Design review: a minibinder against restriction endonuclease subunit S from Lachnospiraceae

Target sequence, possibly a single domain of the protein: MNKWTYTTLGKISEIITGPFGSQLHQSDYVEQGIPVVMPQDIDNRKVNYASINYVSNEDAIRLERYKTIINDILYARRGDVEKHAFIKEKDNGVLCGTGCLRVRITTSEVEPEFISFFLNREETRKWLVTHAVGTNMPNLNTDILSDVPIAYPLLEEQRRIVQVLNSLDEKIALNSAVNDNLPHQSLMVA

Starting binder: MEENRKILEKAYRAFQDSFLDFFFGGSYEGDEEIYEKAFEFFEEVAAEMIKIFDEDEKERRKKR

Predicted starting complex, target first:
Amino acid sequence: MNKWTYTTLGKISEIITGPFGSQLHQSDYVEQGIPVVMPQDIDNRKVNYASINYVSNEDAIRLERYKTIINDILYARRGDVEKHAFIKEKDNGVLCGTGCLRVRITTSEVEPEFISFFLNREETRKWLVTHAVGTNMPNLNTDILSDVPIAYPLLEEQRRIVQVLNSLDEKIALNSAVNDNLPHQSLMVA
Amino acid sequence: MEENRKILEKAYRAFQDSFLDFFFGGSYEGDEEIYEKAFEFFEEVAAEMIKIFDEDEKERRKKR
Repeated sequence: MNKWTYTTLGKISEIITGPFGSQLHQSDYVEQGIPVVMPQDIDNRKVNYASINYVSNEDAIRLERYKTIINDILYARRGDVEKHAFIKEKDNGVLCGTGCLRVRITTSEVEPEFISFFLNREETRKWLVTHAVGTNMPNLNTDILSDVPIAYPLLEEQRRIVQVLNSLDEKIALNSAVNDNLPHQSLMVA
Repeated sequence: MEENRKILEKAYRAFQDSFLDFFFGGSYEGDEEIYEKAFEFFEEVAAEMIKIFDEDEKERRKKR
């Protein structure tokens, strides 16, 4: 029986905020380019591209410190603070937006995708909502996110767990003819 | 068709929560054989759910 390690998210990751508003303005957005993930683009461990904003390649270079890599985790800083997106190969290089936080796993003791599934547990989602600052609009920061309780078994067990969950997650995702289960942009305005 | 996908996704979410909760709480002392059988049970349920998703995918392709 594997012994589980207990720690906090901040002890196994680097957490940064997205760019300040002075670094990325609405006038910087273009119709085609490098996607910028904002809080509204985070949906159930995935990036939603339906209404995503883009920046030019030149601006993406300027904002390189906010680029994601595979296995990064993005949280919304405001609103639905309990939701995150897990960056997969198809998402590699999207920018962490102004209203988001980027979590990057820094230890070889964990599979980043195991942590993403762990963070999606009801208990963790409730923890985030309860500890977020503000009564009317929850606000998440790097200190709060750093304190999220984490538990994990040895890597072999993490991989076996992830294999089970990913096999199902992939099936749910594959049957979308242009995201049949995602609301159209007009439905999100209401 | 969208209703079938909603049912399958709801079933997956219930499975995900139960599967992760099985492991939460850390180390198990005692009978490793029982722990392994319980893990295998979850693996079998996942395999059965995959078959159901595969059948749903086949039905959607027939309509294309």

The structures and outcomes below are all model predictions, and none has been checked by experiment.

Candidate 1. L20I+E32Y+F53I is predicted to be inconsequential, and the starting design stays. I20 keeps target R121 and L165 but loses F117, and Y32 gives up the hydrogen bond to the backbone of target M1. The smaller I53 reaches only K171, where F53 also covers L168 and I172. A new backbone hydrogen bond from binder S27 to target Y6 may offset these losses.

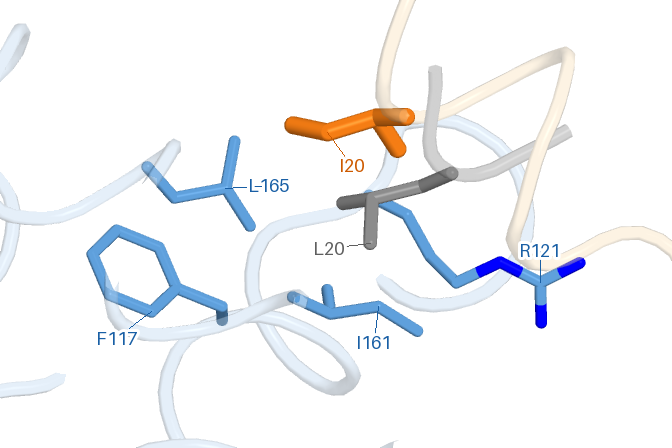
L20I beside target F117, R121, I161 and L165, with the old side chain gray, the new one orange and target residues blue. Here and below, any dashes link polar atoms that lie close in one sampled model; the text counts only contacts that most of the models share.

Candidate 2. Versus the starting design, F39L+E43D+E57K is predicted to bind worse. The model cannot place it reliably, so its contacts are unknown. In the starting design, F39 lies against target R160 and I161, E43 forms a salt bridge with R160, and E57 only grazes N175. Shortening two side chains that meet R160 may be the cost.

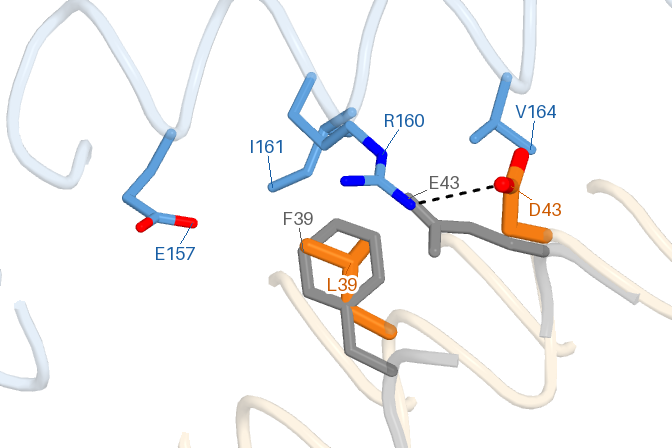
F39L+E43D near target E157, R160, I161 and V164.

Candidate 3. With E9V+R60Q+R64Q, predicted affinity stays about where it was, and the substitutions are not kept. V9 loses the contact with target I172, Q60 loses the hydrogen bond to the N175 backbone, and residue 64 has no lasting contact either way. Those two lost contacts appear dispensable in this design.

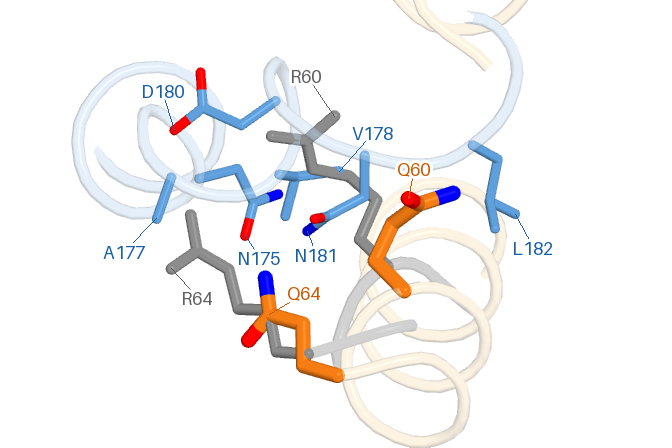
R60Q+R64Q near target N175, V178 and D180.

Candidate 4. E9R+F15R+E32I compromises predicted affinity, and no dependable binding mode emerges. The original E9 touches target I172, F15 rests on V164 and L168, and E32 hydrogen-bonds to the M1 backbone. Putting a charge against the two aliphatic residues under F15 is a plausible cause, though it is not tested alone.

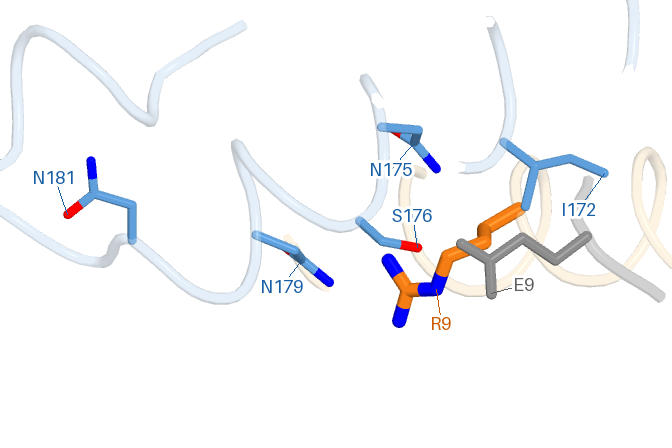
E9R near target I172, N175 and S176.

Candidate 5. On this prediction, D21P+Y35V+A46M would make binding much weaker. The model settles on no position for the binder. D21P removes a salt bridge with target R121 and puts proline, which lacks a backbone NH, into the first helix. V35 cannot make the hydrogen bond that Y35 gives target E157, and M46 adds bulk where alanine already meets L168. Any of these could contribute.

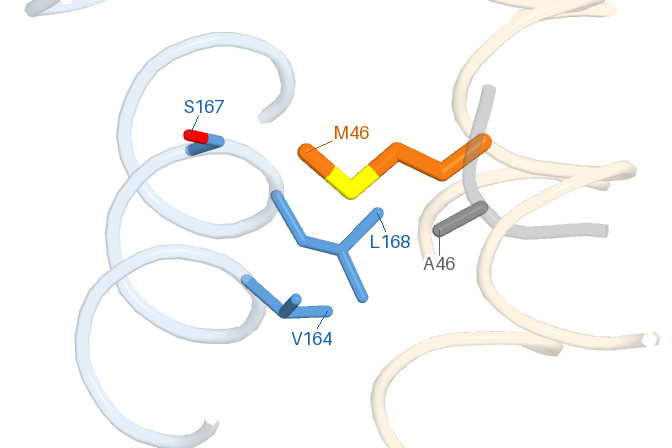
A46M near target V164, S167 and L168.

Candidate 6. N4T+F24A+E57L is predicted to be highly beneficial and becomes the best design so far. F24 lies against target F118 and R121, whereas A24 meets W4 and F118 and makes a backbone hydrogen bond to Y6. The smaller side chain may let the end of the first helix settle closer. L57 replaces a glutamate that hardly reaches the target with nonpolar packing on L174 and V178, while residue 4 still makes no lasting contact. Binder L20 also gains target F114, and Y35 gains a hydrogen bond to W4. Positions 24 and 57 are likely contributors, but their shares cannot be separated.

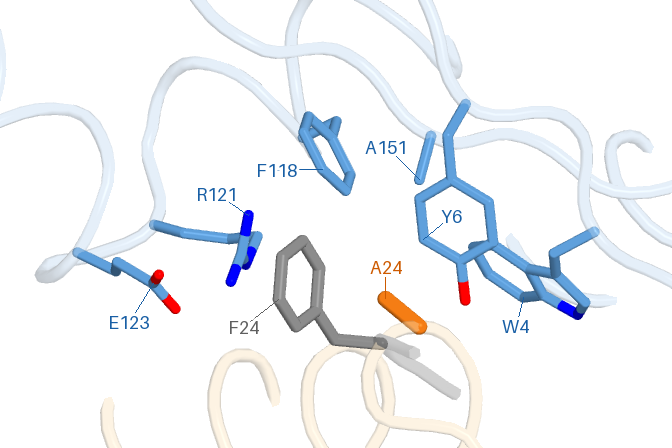
F24A among target W4, Y6, F118 and R121.

Candidate 7. Versus the best design so far, F23A+A24V+Y35I is expected to bind far worse. V24 touches target W4, F118 and R121 but loses the backbone hydrogen bond to Y6, perhaps because its branched side chain holds the backbone away. A23 still meets W4 and adds I161, with much less surface to offer. I35 gives up the tyrosine's hydrogen bonds to target W4 and E157 and touches only M1.

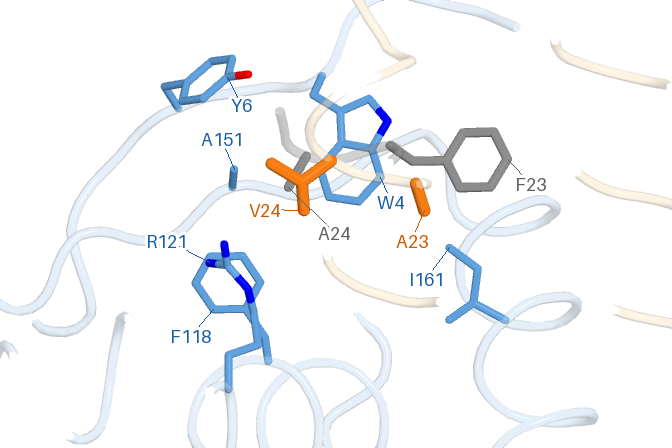
A24V+F23A near target W4, Y6, F118 and I161.

Candidate 8. With R5L+R13N+Y28N, predicted affinity falls. Residue 5 moves from target N179 to S176, N13 loses the arginine's hydrogen bond to target N44, and residue 28 remains marginal. Elsewhere, binder Y12 leaves target I172 and Y35 loses its bond to W4. Other contacts form, so the cause is unclear.

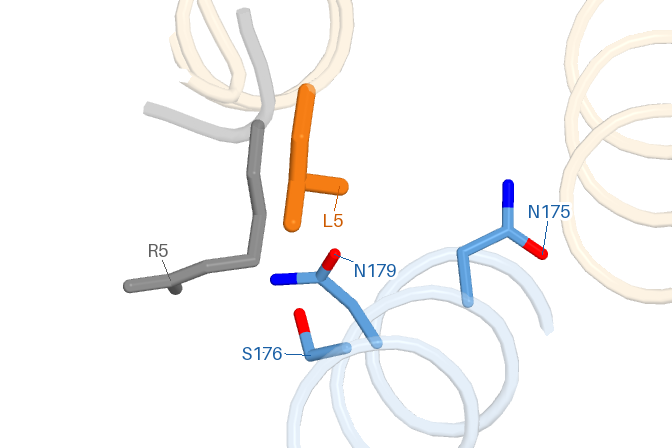
R5L near target N175, S176 and N179.

Candidate 9. R5F+Q16R+D56E improves predicted affinity and is carried forward. F5 leaves target N179 for I172 and N175, giving the exposed isoleucine a nonpolar partner. R16 keeps its packing on target L165 but trades a hydrogen bond to that residue's backbone for one to the N120 backbone, a reach that suits a longer side chain. Binder D17 now lies against target R121 and escapes the like charge of E122. Residue 56 has no lasting contact, so the gain probably comes from the first helix.

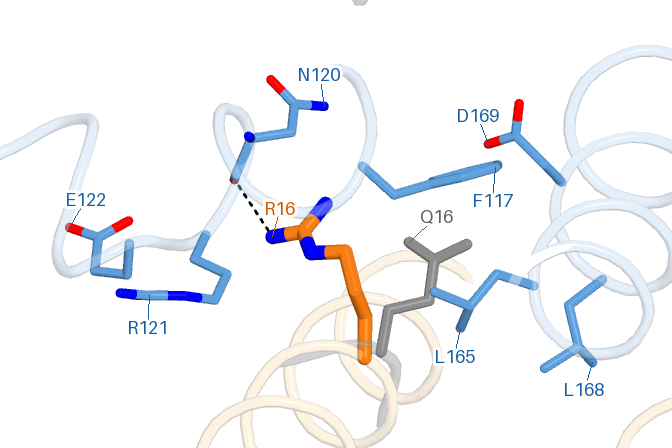
Q16R near target N120, R121, E122 and L165.

Candidate 10. On this prediction, L20I+Y28N+F39W would make binding weaker. I20 adds target F117 and F118 to its partners, W39 meets the same E157, R160 and I161 as F39, and N28 loses an already faint contact. However, binder F23 stops packing on target W4, although it gains a backbone hydrogen bond there, and Y35 loses its bond to W4. Disturbance around this tryptophan may outweigh the added packing.

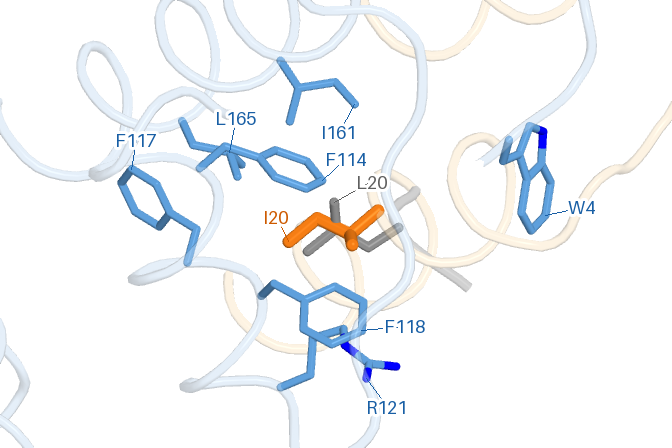
L20I among target F114, F117, F118, R121 and L165.

Candidate 11. The predicted effect of F19I+A24N+E43K is strongly detrimental. I19 meets target L165 instead of the I161 and V164 covered by the ring. K43 replaces the salt bridge to target R160 with a like charge and only brushes V164. N24 keeps the backbone bond to target Y6 and adds another hydrogen bond there, but loses F118. Binder Y35 again parts from target W4.

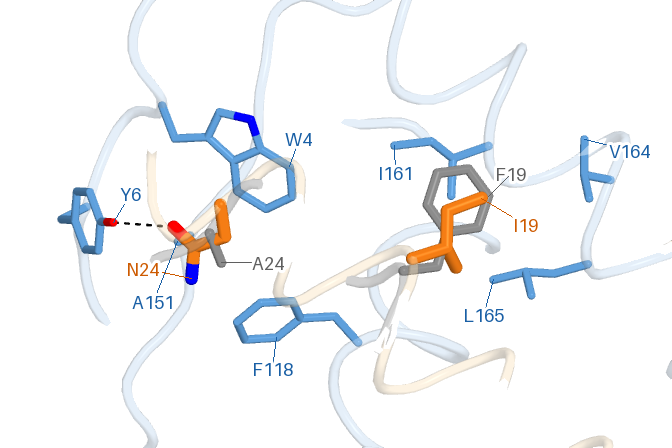
A24N+F19I near target W4, Y6, F118, I161, V164 and L165.

Candidate 12. Versus the best design so far, E9V+G30L+E43Y is modelled to bind far worse. V9 retains target I172, and L30 loses the loop glycine's slight touch on M1. Y43 hydrogen-bonds to target E157 and lies against R160 and V164, but cannot form the salt bridge. Binder F15 also loses target V164 and L165, and R16 loses its bond to N120. The missing charge pair or a less flexible loop could underlie this wider shift.

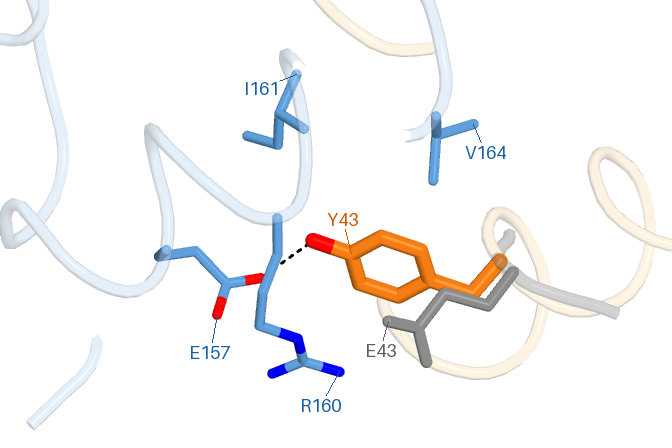
E43Y near target E157, R160 and V164.

Candidate 13. With E9K+D21N+R64Q, predicted affinity rises, making this the best design so far. K9 lies against target I172 as E9 did, N21 turns the salt bridge with R121 into a neutral hydrogen bond, and Q64 just reaches V178. Binder F5 adds packing on target S176, and D54 on K171. These modest changes do not clearly explain the gain, but an acid at 21 is evidently not required.

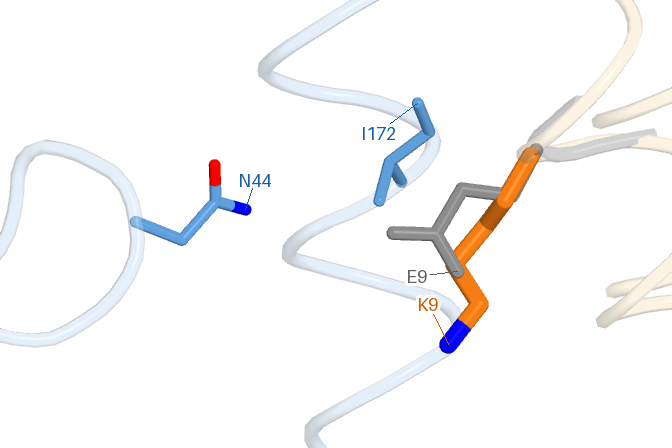
E9K near target N44 and I172.

Candidate 14. E2H+F23V+R60K severely compromises predicted affinity. H2 loses the glutamate's hydrogen bond to target N179. K60 keeps only V178, whereas arginine also hydrogen-bonds to N179 and the N175 backbone. V23 still meets target W4, adding a backbone bond there and contact with I161, but has no aromatic ring. Binder R16 also loses its bond to target N120. Since candidate 3 tolerates losing R60, albeit in an earlier design, that change may not be the main cause.

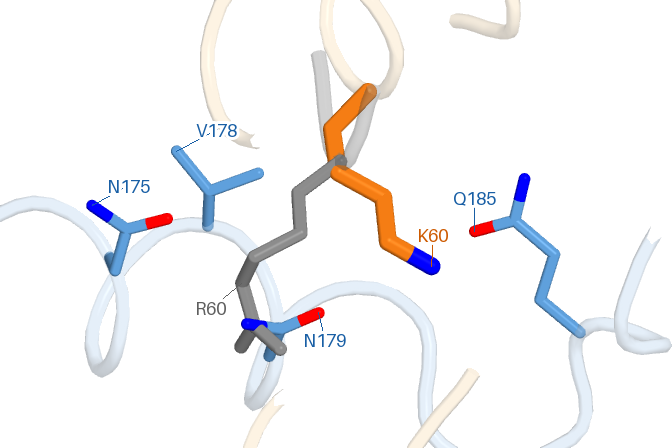
R60K near target N175, V178 and N179.

Candidate 15. On this prediction, E2I+F19I+I50E would make binding much weaker. I2 cannot hydrogen-bond to target N179, and binder R60 loses that residue too. I19 only skims target I161 and L165, where phenylalanine covers both along with V164. E50 gains a hydrogen bond to target S167 and contact with K171, but sets a charge against nonpolar L168. Poorer cover of this hydrophobic stretch is a likely cause.

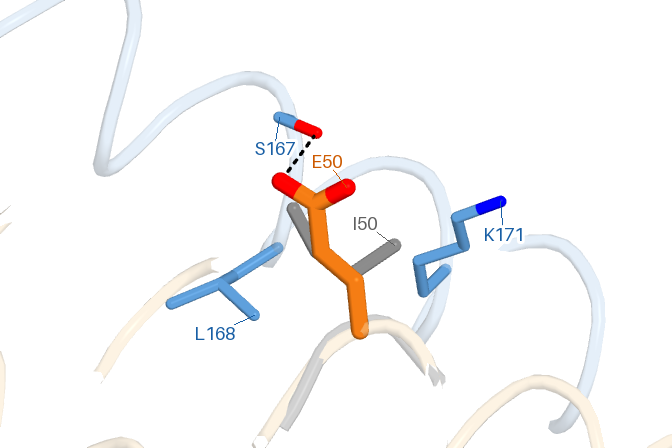
I50E near target S167, L168 and K171.

The best design overall is candidate 13. It carries N4T+R5F+E9K+Q16R+D21N+F24A+D56E+E57L+R64Q and is predicted to bind far better than the starting design, with a confidently modelled interface.

Final binder: MEETFKILKKAYRAFRDSFLNFFAGGSYEGDEEIYEKAFEFFEEVAAEMIKIFDEELKERRKKQ

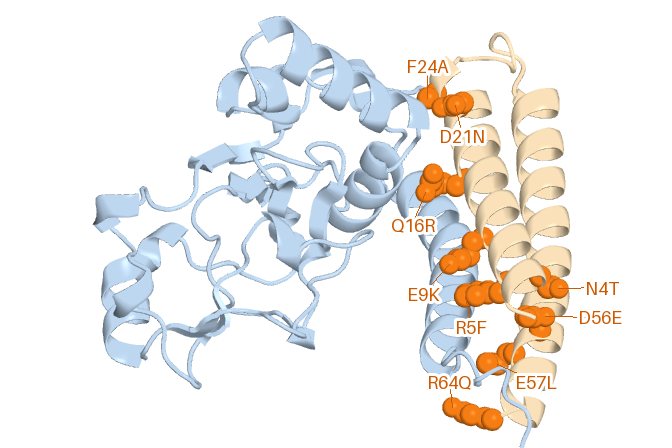
The final complex, with the target pale blue, the binder pale orange and side chains that differ from the start as orange spheres.

The predictions favor broad nonpolar cover of the target helix bearing I161, V164, L165, L168, I172 and L174. Binder F5, Y12, F15, F19, F39, I50, F53 and L57 supply it, with L20 extending toward target F114. Around target W4 and Y6, they favor aromatic residues at binder positions 23 and 35 and a small alanine at 24. At the polar edges, they favor glutamate at 43 for target R160, arginine at 16 for the N120 backbone, and hydrogen-bonding side chains at 21 for R121 and at 2 and 60 for N179.

They disfavor smaller aliphatic residues at binder positions 19, 23, 35 and 39, tryptophan at 39, charges at 15 or 50, added bulk at 24, proline at 21, and each replacement tried for E43. Every candidate changes several residues together, so these preferences are inferences, best supported where a pattern recurs, as at 19, 23, 24, 35 and 43.